The target is a cadherin domain of human Protocadherin Fat 4: TQPKYITILKEGEPIGTNVISIEAASPRGSEAPVEYYIVSVRCEEKTVGRLFTIGRHTGIIQTAAILDREQGACLYLVDVYAIEKSTAFPRTQRAEVEITLQDINDNPPVF

The starting binder is a nanobody: DVQLVESGGGLVQPGGSLRLSCAASGFTSDIALMSWFRQAPGKEREFIGAIIILGDVPYYAVSEKGRFTISRDNSKNTLYLQMNSLRPEDTAVYYCAAEDPRTLRRDPDDYAYWGQGTLVTVSS

Predicted starting complex, target first:
């Protein structure tokens, strides 16, 4: 089965905020290092820019921009490839990550 | 219609260099990934490397690192393969392949779009 990751991110978090970790299994245990790449980021079918990064060997997705409230609650679809590069036929696994951008506006009343 | 057209193949002497091009057209959405493959006579198709359009990030099969460089021209939707220090073992038909974000759910080794190939012959 293809792994599908689902998480929630508060808007306005600092750049470098950890979002979620991706883990791909190597079929023969770490015969080759796995490298992670974000290949697509979309918000409601629109391709968006470099809003996230992924650790090449860690699979940790972090924010790369302060995510904008202009779109309100946005469902980001992030496609990640995990690639075993040390074979004659590199093995690629795809993971889909759904990140819901949430406006958690919990301001206590102030006079 | 989606088209990928490779060019730049030909006859080159051992030790020489050659730059292949792949022109992409007809995509209705953004291209997410472009790749180079090759197939020598009697051999299975071999991955060379790819470039992730988001961030312009190349990656390579380990065996090709150091001799081949993948790049692209953002303004022309054109992928390049720079091949240096060519050897007779590099003789093959070189193919360009591509994916858009919707096709990324397919088998990663079976790209949705392929060119017709360009022949590179390395011989004295």
């Amino acid at each position: 089965t293809q792994p599908k990751y689902i998480t929630i991110l508060k808007e306005g978090e600092p750049i470098g905020t950890n979002v979620i970790s991706i883990e791909a299994a190597s079929p023969r245990g770490s015969e080759a290092p796995v490298e992670y790449y974000i290949v697509s980021v979309r918000c409601e079918e629109k391709t968006v820019g470099r809003l996230f990064t992924i650790g090449r060997h860690t699979g940790i997705i972090q924010t790369a921009a302060i995510l904008d409230r202009e779109q309100g609650a946005c469902l980001y679809l992030v496609d990640v490839y995990a690639i075993e590069k040390s074979t004659a036929f590199p093995r690629t696994q795809r993971a889909e990550v759904e990140i819901t951008l949430q406006d958690i506006n919990d301001n206590p009343p102030v006079f | 219609d989606v088209q990928l057209v490779e060019s730049g193949g030909g006859l080159v002497q051992p030790g020489g260099s050659l730059r292949l091009s792949c022109a992409a057209s007809g995509f209705t959405s953004d291209i997410a990934l472009m790749s180079w493959f090759r197939q020598a006579p009697g051999k299975e198709r071999e991955f060379i490397g790819a470039i992730i359009i988001l961030g312009d990030v190349p990656y390579y099969a380990v065996s090709e690192k150091g001799r081949f460089t993948i790049s692209r021209d953002n303004s022309k939707n054109t992928l390049y393969l720079q091949m240096n220090s060519l050897r007779p073992e590099d003789t093959a038909v070189y193919y360009c392949a591509a994916e858009d974000p919707r096709t990324l759910r397919r088998d990663p080794d079976d790209y949705a779009y392929w060119g017709q190939g360009t022949l590179v012959t390395v011989s004295s």

The site lies across the target's strands and adjoining loops. Target Tyr37, Val39, Tyr81 and Ile83 offer aromatic and aliphatic surface, with Pro90 and Thr92 nearby and the charged Arg42, Arg50 and Arg94 also in the site. The binder's CDR2 loop starts out against target Tyr37 and Val39 through Val41, while its CDR3 loop reaches target Arg42, Tyr81 and Arg94.

All structures and binding changes here are computed, not measured. Each design is built from and compared with the parent sequence, meaning the best one so far.

The first design puts phenylalanine in place of Asp109, a CDR3 residue with no lasting target contact: predicted binding deteriorates versus the parent sequence. The new ring rests on target Thr92, but this contact apparently does not make up for replacing a soluble charge with a hydrophobic group. The substitution is dropped.

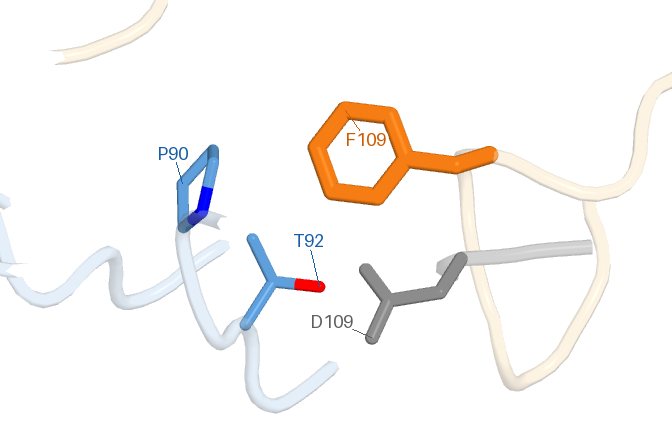
Phenylalanine in place of binder Asp109 is shown near target Pro90 and Thr92, with the old side chain gray, the new one orange and target residues blue. These views use one predicted model apiece and draw its polar contacts as dashes; some don't hold up in repeat predictions, and the text doesn't count them.

Next comes arginine in place of Glu99, another CDR3 residue without a steady partner. This binder is predicted to engage the target far less tightly than the parent sequence does. No reliable pose emerges, so contacts cannot explain the cost of the charge reversal, and the starting sequence stays.

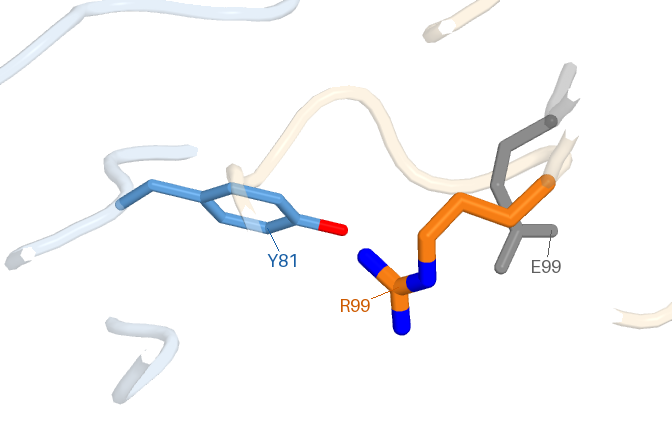
Arginine in place of binder Glu99 is overlaid on the parent pose near target Tyr81.

Another design has threonine in place of Asp30, phenylalanine in place of Leu54, tyrosine in place of Val57 and lysine in place of Asp109. In CDR2, Leu54 lies against target Ser40, Val41 and Gly49, and Val57 against target Tyr37. CDR1's Asp30 grazes target Thr47, and binder Asp109 is free. With these substitutions, predicted binding weakens sharply. The binder cannot be placed confidently, perhaps because the larger rings crowd CDR2, and none is kept.

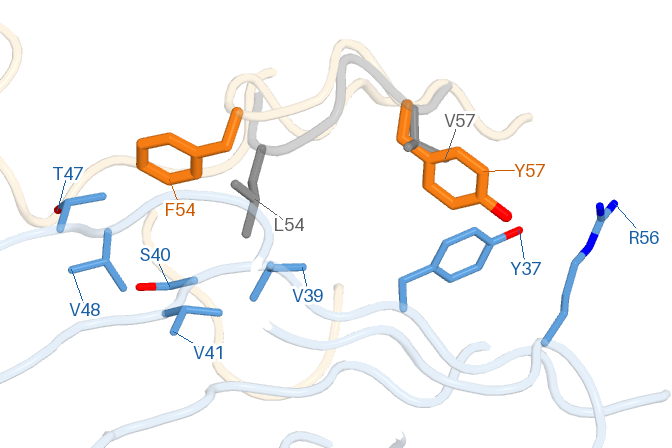
Phenylalanine and tyrosine in place of binder Leu54 and Val57 are overlaid near target Tyr37, Val39, Ser40 and Val41.

Now take arginine in place of Glu99, phenylalanine in place of Pro108 and phenylalanine in place of Asp109. Of these CDR3 residues, only Pro108 even brushes the target, at Thr92. The binder bearing all three is predicted to outperform the parent sequence, and replaces it.

Binder Phe108 packs against target Tyr81, Ile83 and Thr92, with a backbone hydrogen bond to Thr92. Binder Phe109 covers target Ile83, Pro90 and Thr92, and binder Arg99 hydrogen-bonds to target Tyr81. Burying this largely nonpolar patch plausibly outweighs the contacts lost between binder Leu33 and target Tyr81 and between binder Phe47 and target Pro90. Two of these substitutions were unfavorable alone, so context matters, though Phe108 is not tested alone and cannot take sole credit.

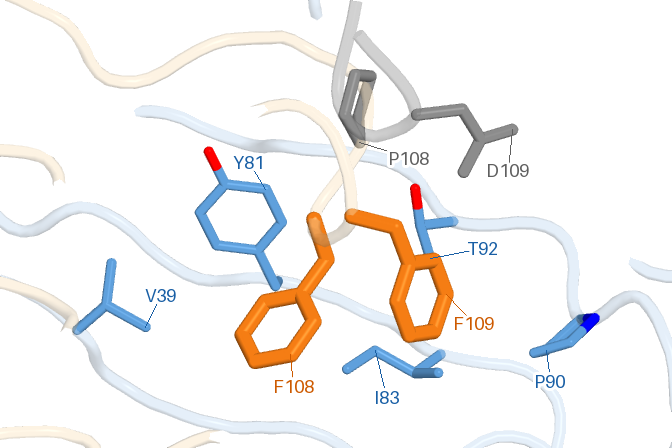
Phenylalanines in place of binder Pro108 and Asp109 appear with target Val39, Tyr81, Ile83, Pro90 and Thr92.

The following design puts proline in place of Ala32, arginine in place of Pro101, proline in place of Phe108 and aspartate in place of Phe109. Binder Ala32 skims target Val39, binder Pro101 leans on target Arg42, and the rings cover the patch around target Ile83. Predicted binding deteriorates greatly versus the parent sequence, which is retained. There is no dependable pose, but removing the rings and bringing a positive charge toward target Arg42 are both plausible costs.

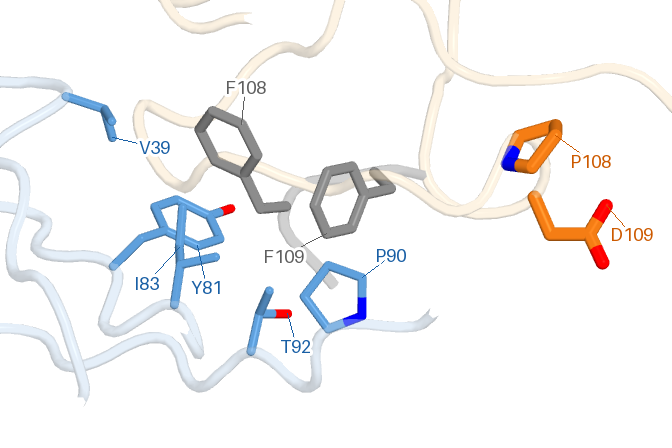
Proline and aspartate in place of binder Phe108 and Phe109 are overlaid near target Tyr81, Ile83, Pro90 and Thr92.

Consider glutamate in place of Asp30, tryptophan in place of Leu54, isoleucine in place of Tyr59 and lysine in place of Leu104. On the target, the old residues respectively touch Thr47; Ser40, Val41, Gly49 and Arg50; Tyr37 and Ile83; and Val39, Asp79 and Arg94. This binder is expected to engage less tightly than the parent sequence does, and is set aside. Its Trp54 packs along target Ile38 through Val41 and hydrogen-bonds to the backbone of target Val48. However, its Ile59 trades target Ile83 for Lys85, and its Lys104 leaves target Val39 and Asp79 and sits near Arg42. Lost packing and charge repulsion may outweigh what the tryptophan adds.

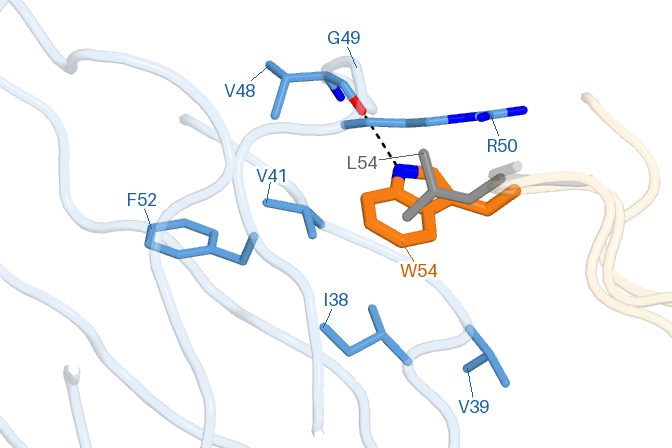
Tryptophan in place of binder Leu54 appears with target Ile38, Val39, Val41, Val48 and Arg50.

The next substitutions are methionine in place of Leu33, valine in place of Leu104 and leucine in place of Asp107. Both old leucines touch target Val39, and binder Asp107 hydrogen-bonds to target Thr92. With these changes, modelled binding weakens greatly, and the parent sequence stands. The pose is unresolved, though valine has less reach than leucine, and a leucine side chain cannot hydrogen-bond as aspartate does.

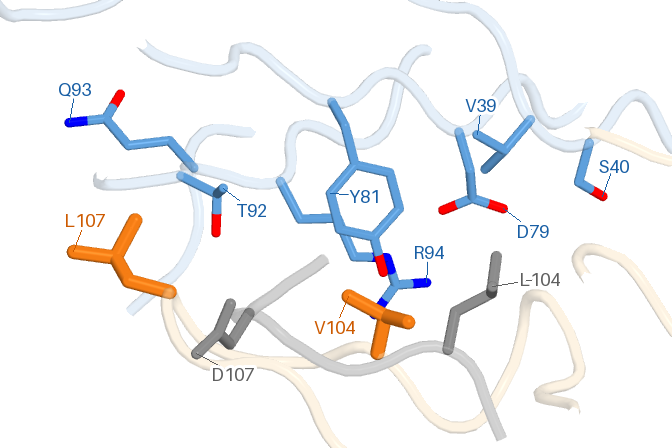
Valine and leucine in place of binder Leu104 and Asp107 are overlaid near target Val39, Asp79, Thr92 and Arg94.

Another design carries glycine in place of Leu54, tryptophan in place of Tyr59 and phenylalanine in place of Arg99. The leucine nestles by target Val41 and Arg50, the tyrosine covers target Tyr37 and Ile83, and the arginine bonds to target Tyr81. This binder is predicted to underperform the parent sequence by a wide margin, and is discarded. No trustworthy pose results; glycine may both remove packing and loosen CDR2.

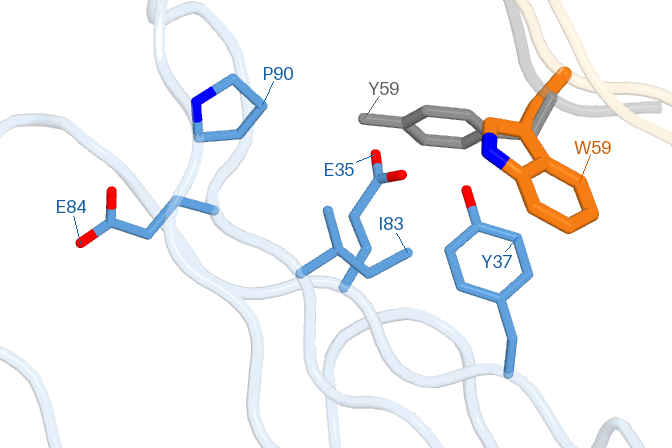
Tryptophan in place of binder Tyr59 is overlaid near target Glu35, Tyr37 and Ile83.

A chemically conservative set puts phenylalanine in place of Tyr59, isoleucine in place of Leu104 and glutamate in place of Asp107, whose target partners include Tyr37, Val39 and Thr92 respectively. Computed binding deteriorates steeply versus the parent sequence, which stays. Without a credible pose the cause is uncertain, but a hydroxyl, a branch point or a side chain's length may matter where the fit is close.

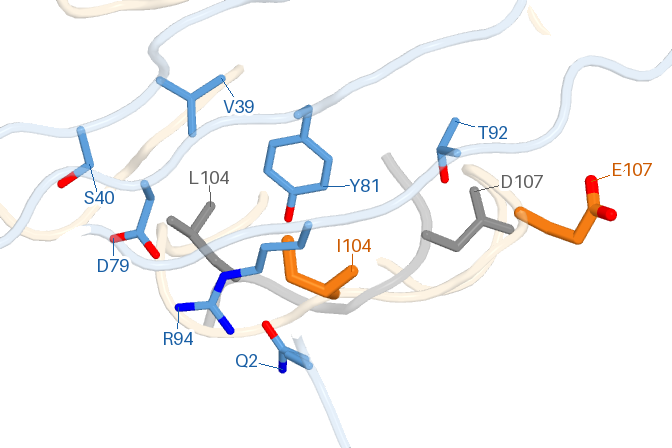
Isoleucine and glutamate in place of binder Leu104 and Asp107 are overlaid near target Val39, Asp79, Thr92 and Arg94.

Within CDR3, take asparagine in place of Arg99, histidine in place of Leu104 and tyrosine in place of Arg106. Binder Arg99 bonds to target Tyr81, binder Leu104 meets target Val39, Asp79 and Arg94, and binder Arg106 touches target Thr1 and has a backbone hydrogen bond to Thr92. This binder is predicted to engage less tightly than the parent sequence does, and is not kept. Its Tyr106 packs against target Tyr81 and Arg94 and makes a backbone bond to Tyr81, but its Asn99 and His104 find no steady partners. Binder Arg105 and Phe108 also lose their backbone bonds to the target, suggesting a less well seated loop.

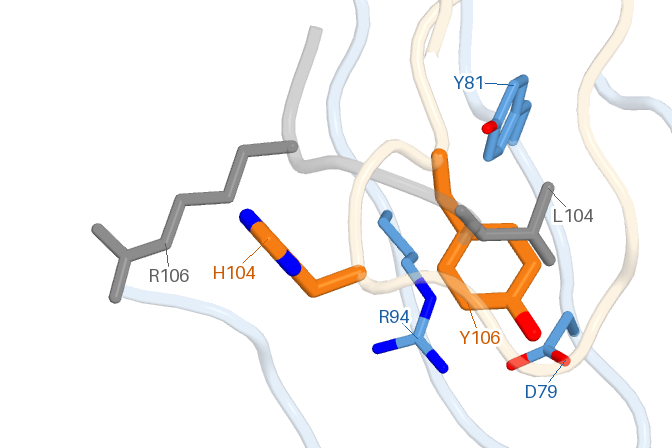
Tyrosine and histidine in place of binder Arg106 and Leu104 appear with target Asp79, Tyr81 and Arg94.

A single substitution puts valine in place of Phe108, whose ring spans target Tyr81, Ile83 and Thr92. With valine, predicted binding weakens drastically, so phenylalanine stays. No convincing pose is found, and the likely reason is that a short, branched side chain cannot cover this patch.

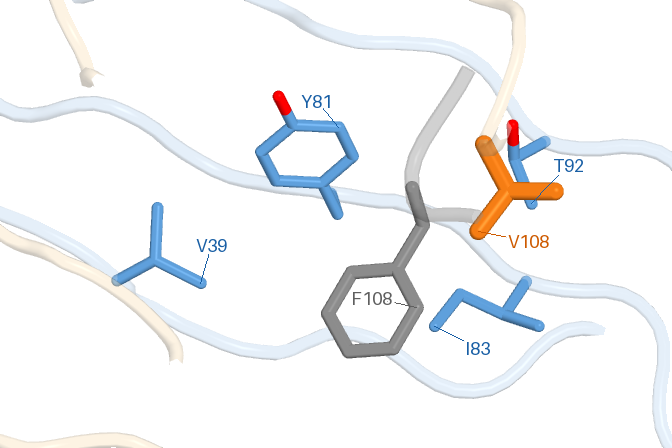
Valine in place of binder Phe108 is overlaid near target Val39, Tyr81, Ile83 and Thr92.

Next are isoleucine in place of Leu54, asparagine in place of Tyr59 and serine in place of Arg105. The leucine sits by target Val41 and Arg50, the tyrosine on target Tyr37 and Ile83, and the arginine's backbone bonds to target Tyr81. This binder is expected to underperform the parent sequence badly, and is dropped. Its placement is uncertain, with the loss of aromatic packing at binder position 59 one possible cause.

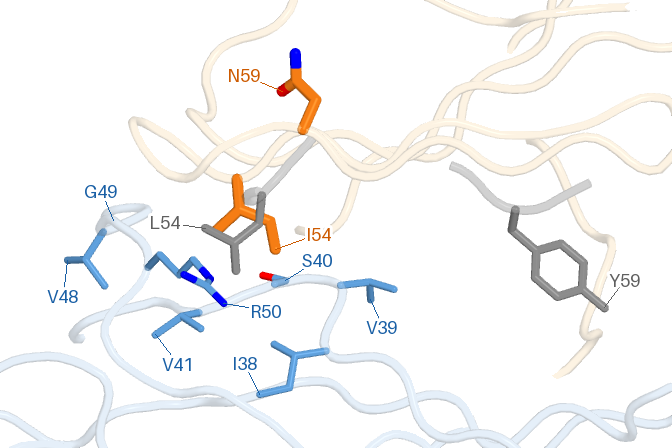
Isoleucine and asparagine in place of binder Leu54 and Tyr59 are overlaid, with target Val39, Val41, Gly49 and Arg50 drawn.

Now put leucine in place of Arg99, which hydrogen-bonds to target Tyr81: predicted binding improves over the parent sequence, and the substitution is carried forward. Binder Leu99 makes no persistent target contact, so contacts do not explain the gain. Leucine might help CDR3 hold its shape, or avoid the cost of shielding a charge from water. The hydrogen bond, in any case, appears dispensable.

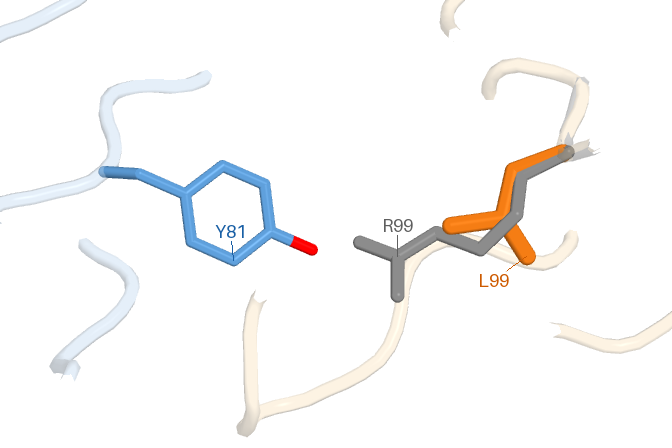
Leucine in place of binder Arg99 appears with target Tyr81.

The following design has phenylalanine in place of Leu104, aspartate in place of Arg106 and glycine in place of Asp107. The leucine fits against target Val39, Asp79 and Arg94, with a backbone bond to Arg94. The arginine skims target Tyr81 and Thr92 through Arg94, and the old aspartate bonds to target Thr92. This binder is predicted to engage far less tightly than the parent sequence does, and is rejected. Its Phe104 touches target Gln2 and Arg94, its Asp106 is unengaged, and its Gly107 only grazes target Thr92. The pose shifts, bringing the framework onto target Ala88 and Phe89 while contacts with target Val41, Arg42 and Thr47 disappear. The altered CDR3 probably no longer anchors the binder as before.

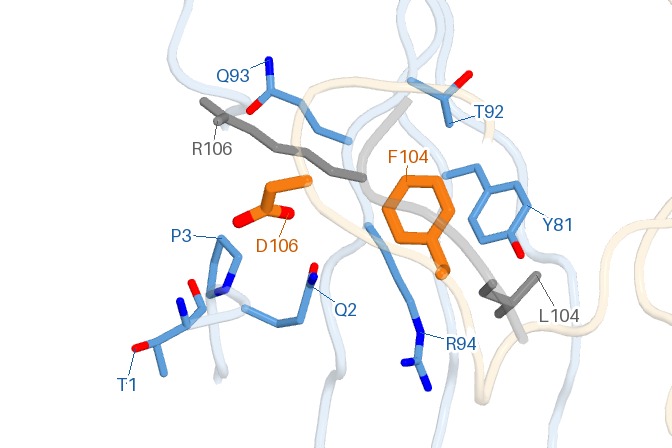
Phenylalanine and aspartate in place of binder Leu104 and Arg106 appear with target Gln2, Tyr81, Thr92 and Arg94.

Consider isoleucine in place of Leu54, asparagine in place of Arg102, and tyrosines in place of Arg105 and Asp107. Binder Arg102 forms a salt bridge with target Glu45 but lies near the like-charged target Arg42. The leucine packs around target Val41, and binder Arg105 and Asp107 bond to target Tyr81 and Thr92 respectively. With these substitutions, computed binding weakens severely, and the parent sequence remains. No pose is secure, but bulky rings may disturb CDR3's hydrogen bonds.

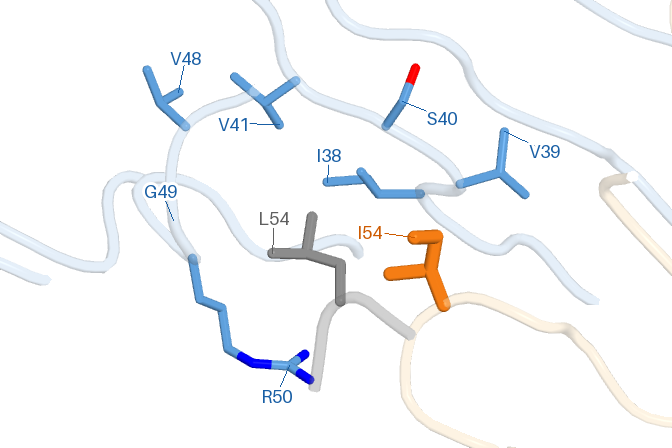
Isoleucine in place of binder Leu54 appears with target Ser40, Val41, Gly49 and Arg50.

Another design combines aspartate in place of Pro101, histidine in place of Arg102 and tryptophan in place of Phe108. The proline rests on target Ser40 and Arg42, the arginine pairs with target Glu45, and the phenylalanine covers target Tyr81, Ile83 and Thr92. This binder is predicted to fall far short of the parent sequence, and is not adopted. It yields no reliable structure, so contacts cannot say which substitution is responsible.

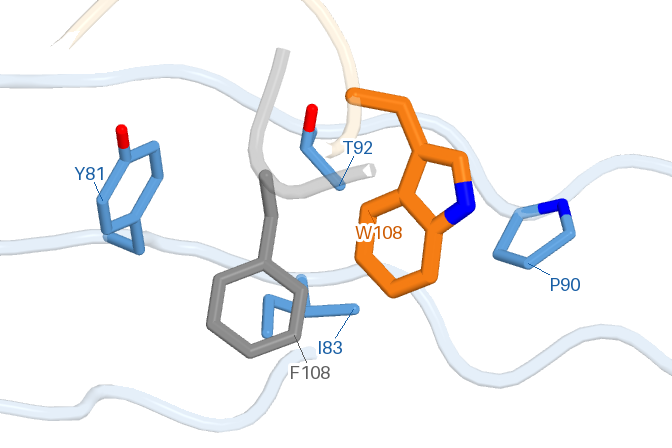
Tryptophan in place of binder Phe108 is overlaid near target Tyr81, Ile83, Pro90 and Thr92.

Next come tyrosine in place of Gly55, methionine in place of Pro101, histidine in place of Arg102 and glutamine in place of Arg106. CDR2's Gly55 has no steady partner. Binder Pro101 touches target Ser40 and Arg42, binder Arg102 lies by target Arg42 and Glu45, and binder Arg106 only brushes the surface around target Thr92. Predicted binding improves over the parent sequence, and all four are carried forward.

Binder Tyr55 packs against target Ile38 and Arg50 and hydrogen-bonds to the backbone of target Phe52. Binder Met101 keeps the proline's partners and adds target Thr47, binder Gln106 meets target Gln2, and binder His102 gives up both the salt bridge and the like-charge encounter. Binder Asp30 and Leu54 gain hydrogen bonds to target Thr47 and Arg50 respectively, while binder Val57 leaves target Tyr37. Broader packing and less positive charge beside an arginine-rich site probably help, though no substitution is isolated.

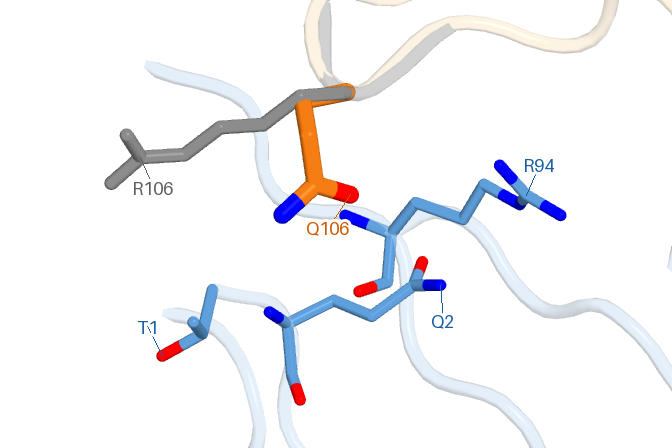
Glutamine in place of binder Arg106 appears with target Thr1, Gln2 and Arg94.

Now take aspartate in place of Ile52, tyrosine in place of Arg105, and methionines in place of Asp107 and Phe109. CDR2's Ile52 lies on target Tyr37 and Val39, binder Arg105 and Asp107 bond to target Tyr81 and Thr92, and binder Phe109 covers target Pro90 and Thr92. This binder is expected to engage far less tightly than the parent sequence does, and is discarded. Its pose is undetermined, but a charge pressed against target Tyr37 and Val39 is a plausible liability.

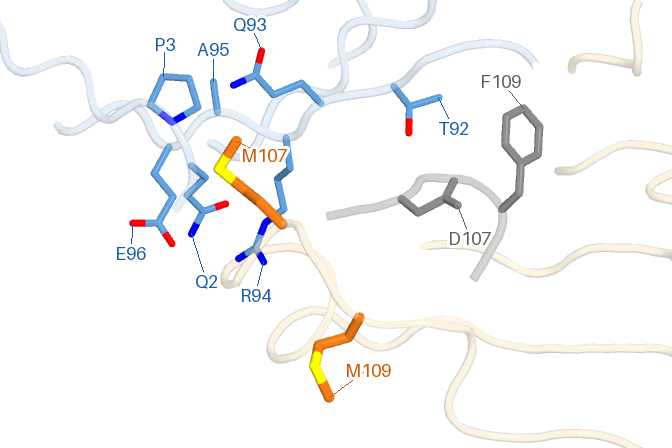
Methionines in place of binder Asp107 and Phe109 are overlaid near target Gln2, Thr92, Gln93 and Arg94.

Tryptophan in place of Phe108 now appears alone, at the position facing target Tyr81, Ile83 and Thr92. With it, predicted binding holds about steady, and the parent sequence is kept. The larger ring preserves those contacts and the backbone bond and also reaches target Val39, while binder Tyr59 gains target Lys85. Phenylalanine seemingly covers enough of the patch already. This also casts suspicion on binder Asp101 in the earlier Trp108 design, although the backgrounds differ.

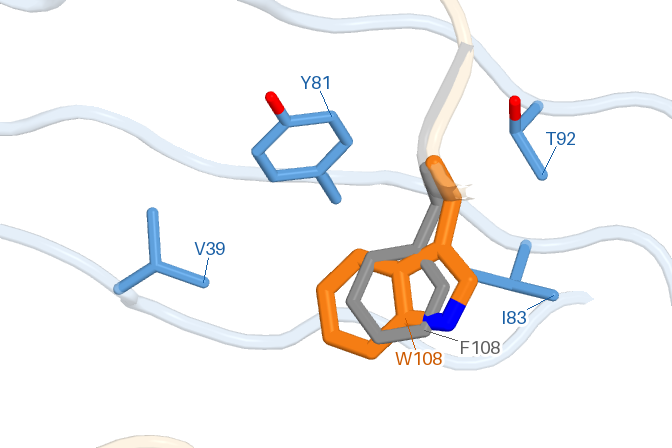
Tryptophan in place of binder Phe108 appears with target Val39, Tyr81, Ile83 and Thr92.

The best design overall, predicted to bind far better than the start, carries the new residues Tyr55, Leu99, Met101, His102, Gln106, Phe108 and Phe109: DVQLVESGGGLVQPGGSLRLSCAASGFTSDIALMSWFRQAPGKEREFIGAIIILYDVPYYAVSEKGRFTISRDNSKNTLYLQMNSLRPEDTAVYYCAALDMHTLRQDFFDYAYWGQGTLVTVSS

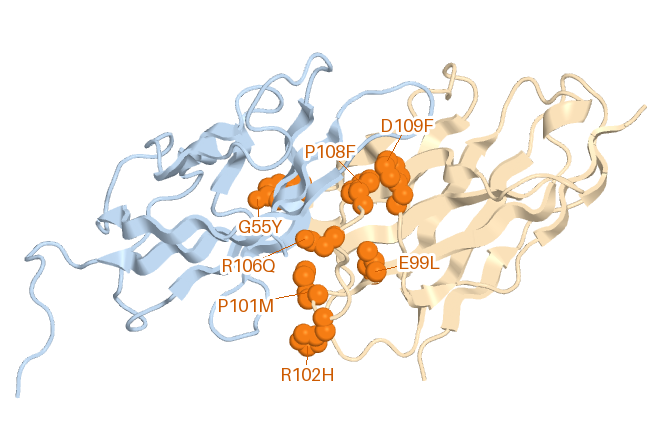
The whole final complex shows the target in pale blue and the binder in pale orange, with side chains that differ from the start as orange spheres.

In this confidently modelled interface, the predictions favor nonpolar coverage of the target's strands, edged with hydrogen bonds. They call for a large aromatic at binder position 108, over target Tyr81, Ile83 and Thr92, where phenylalanine and tryptophan serve but valine does not. Binder Phe109 extends that cover to target Pro90, though it is unfavorable on its own. At binder position 99, leucine is preferred to arginine. As a group, binder Tyr55, Met101, His102 and Gln106 are favored, extending contact to target Ile38, Thr47 and Gln2 while trimming positive charge.

The predictions also favor keeping the binder's aliphatic Leu33, Ile52 and Leu104 around target Val39, its Leu54 against target Val41 and Arg50, and its aromatic Tyr59 on target Tyr37 and Ile83. The same holds for the hydrogen bonds from binder Asp107 to target Thr92 and from the backbone of binder Arg105 to target Tyr81. Every design altering these residues fares worse, though always with several substitutions at once. The changes to avoid appear to be shrinking or reshaping these anchors, placing charge on the nonpolar patch, and adding positive side chains beside target Arg42.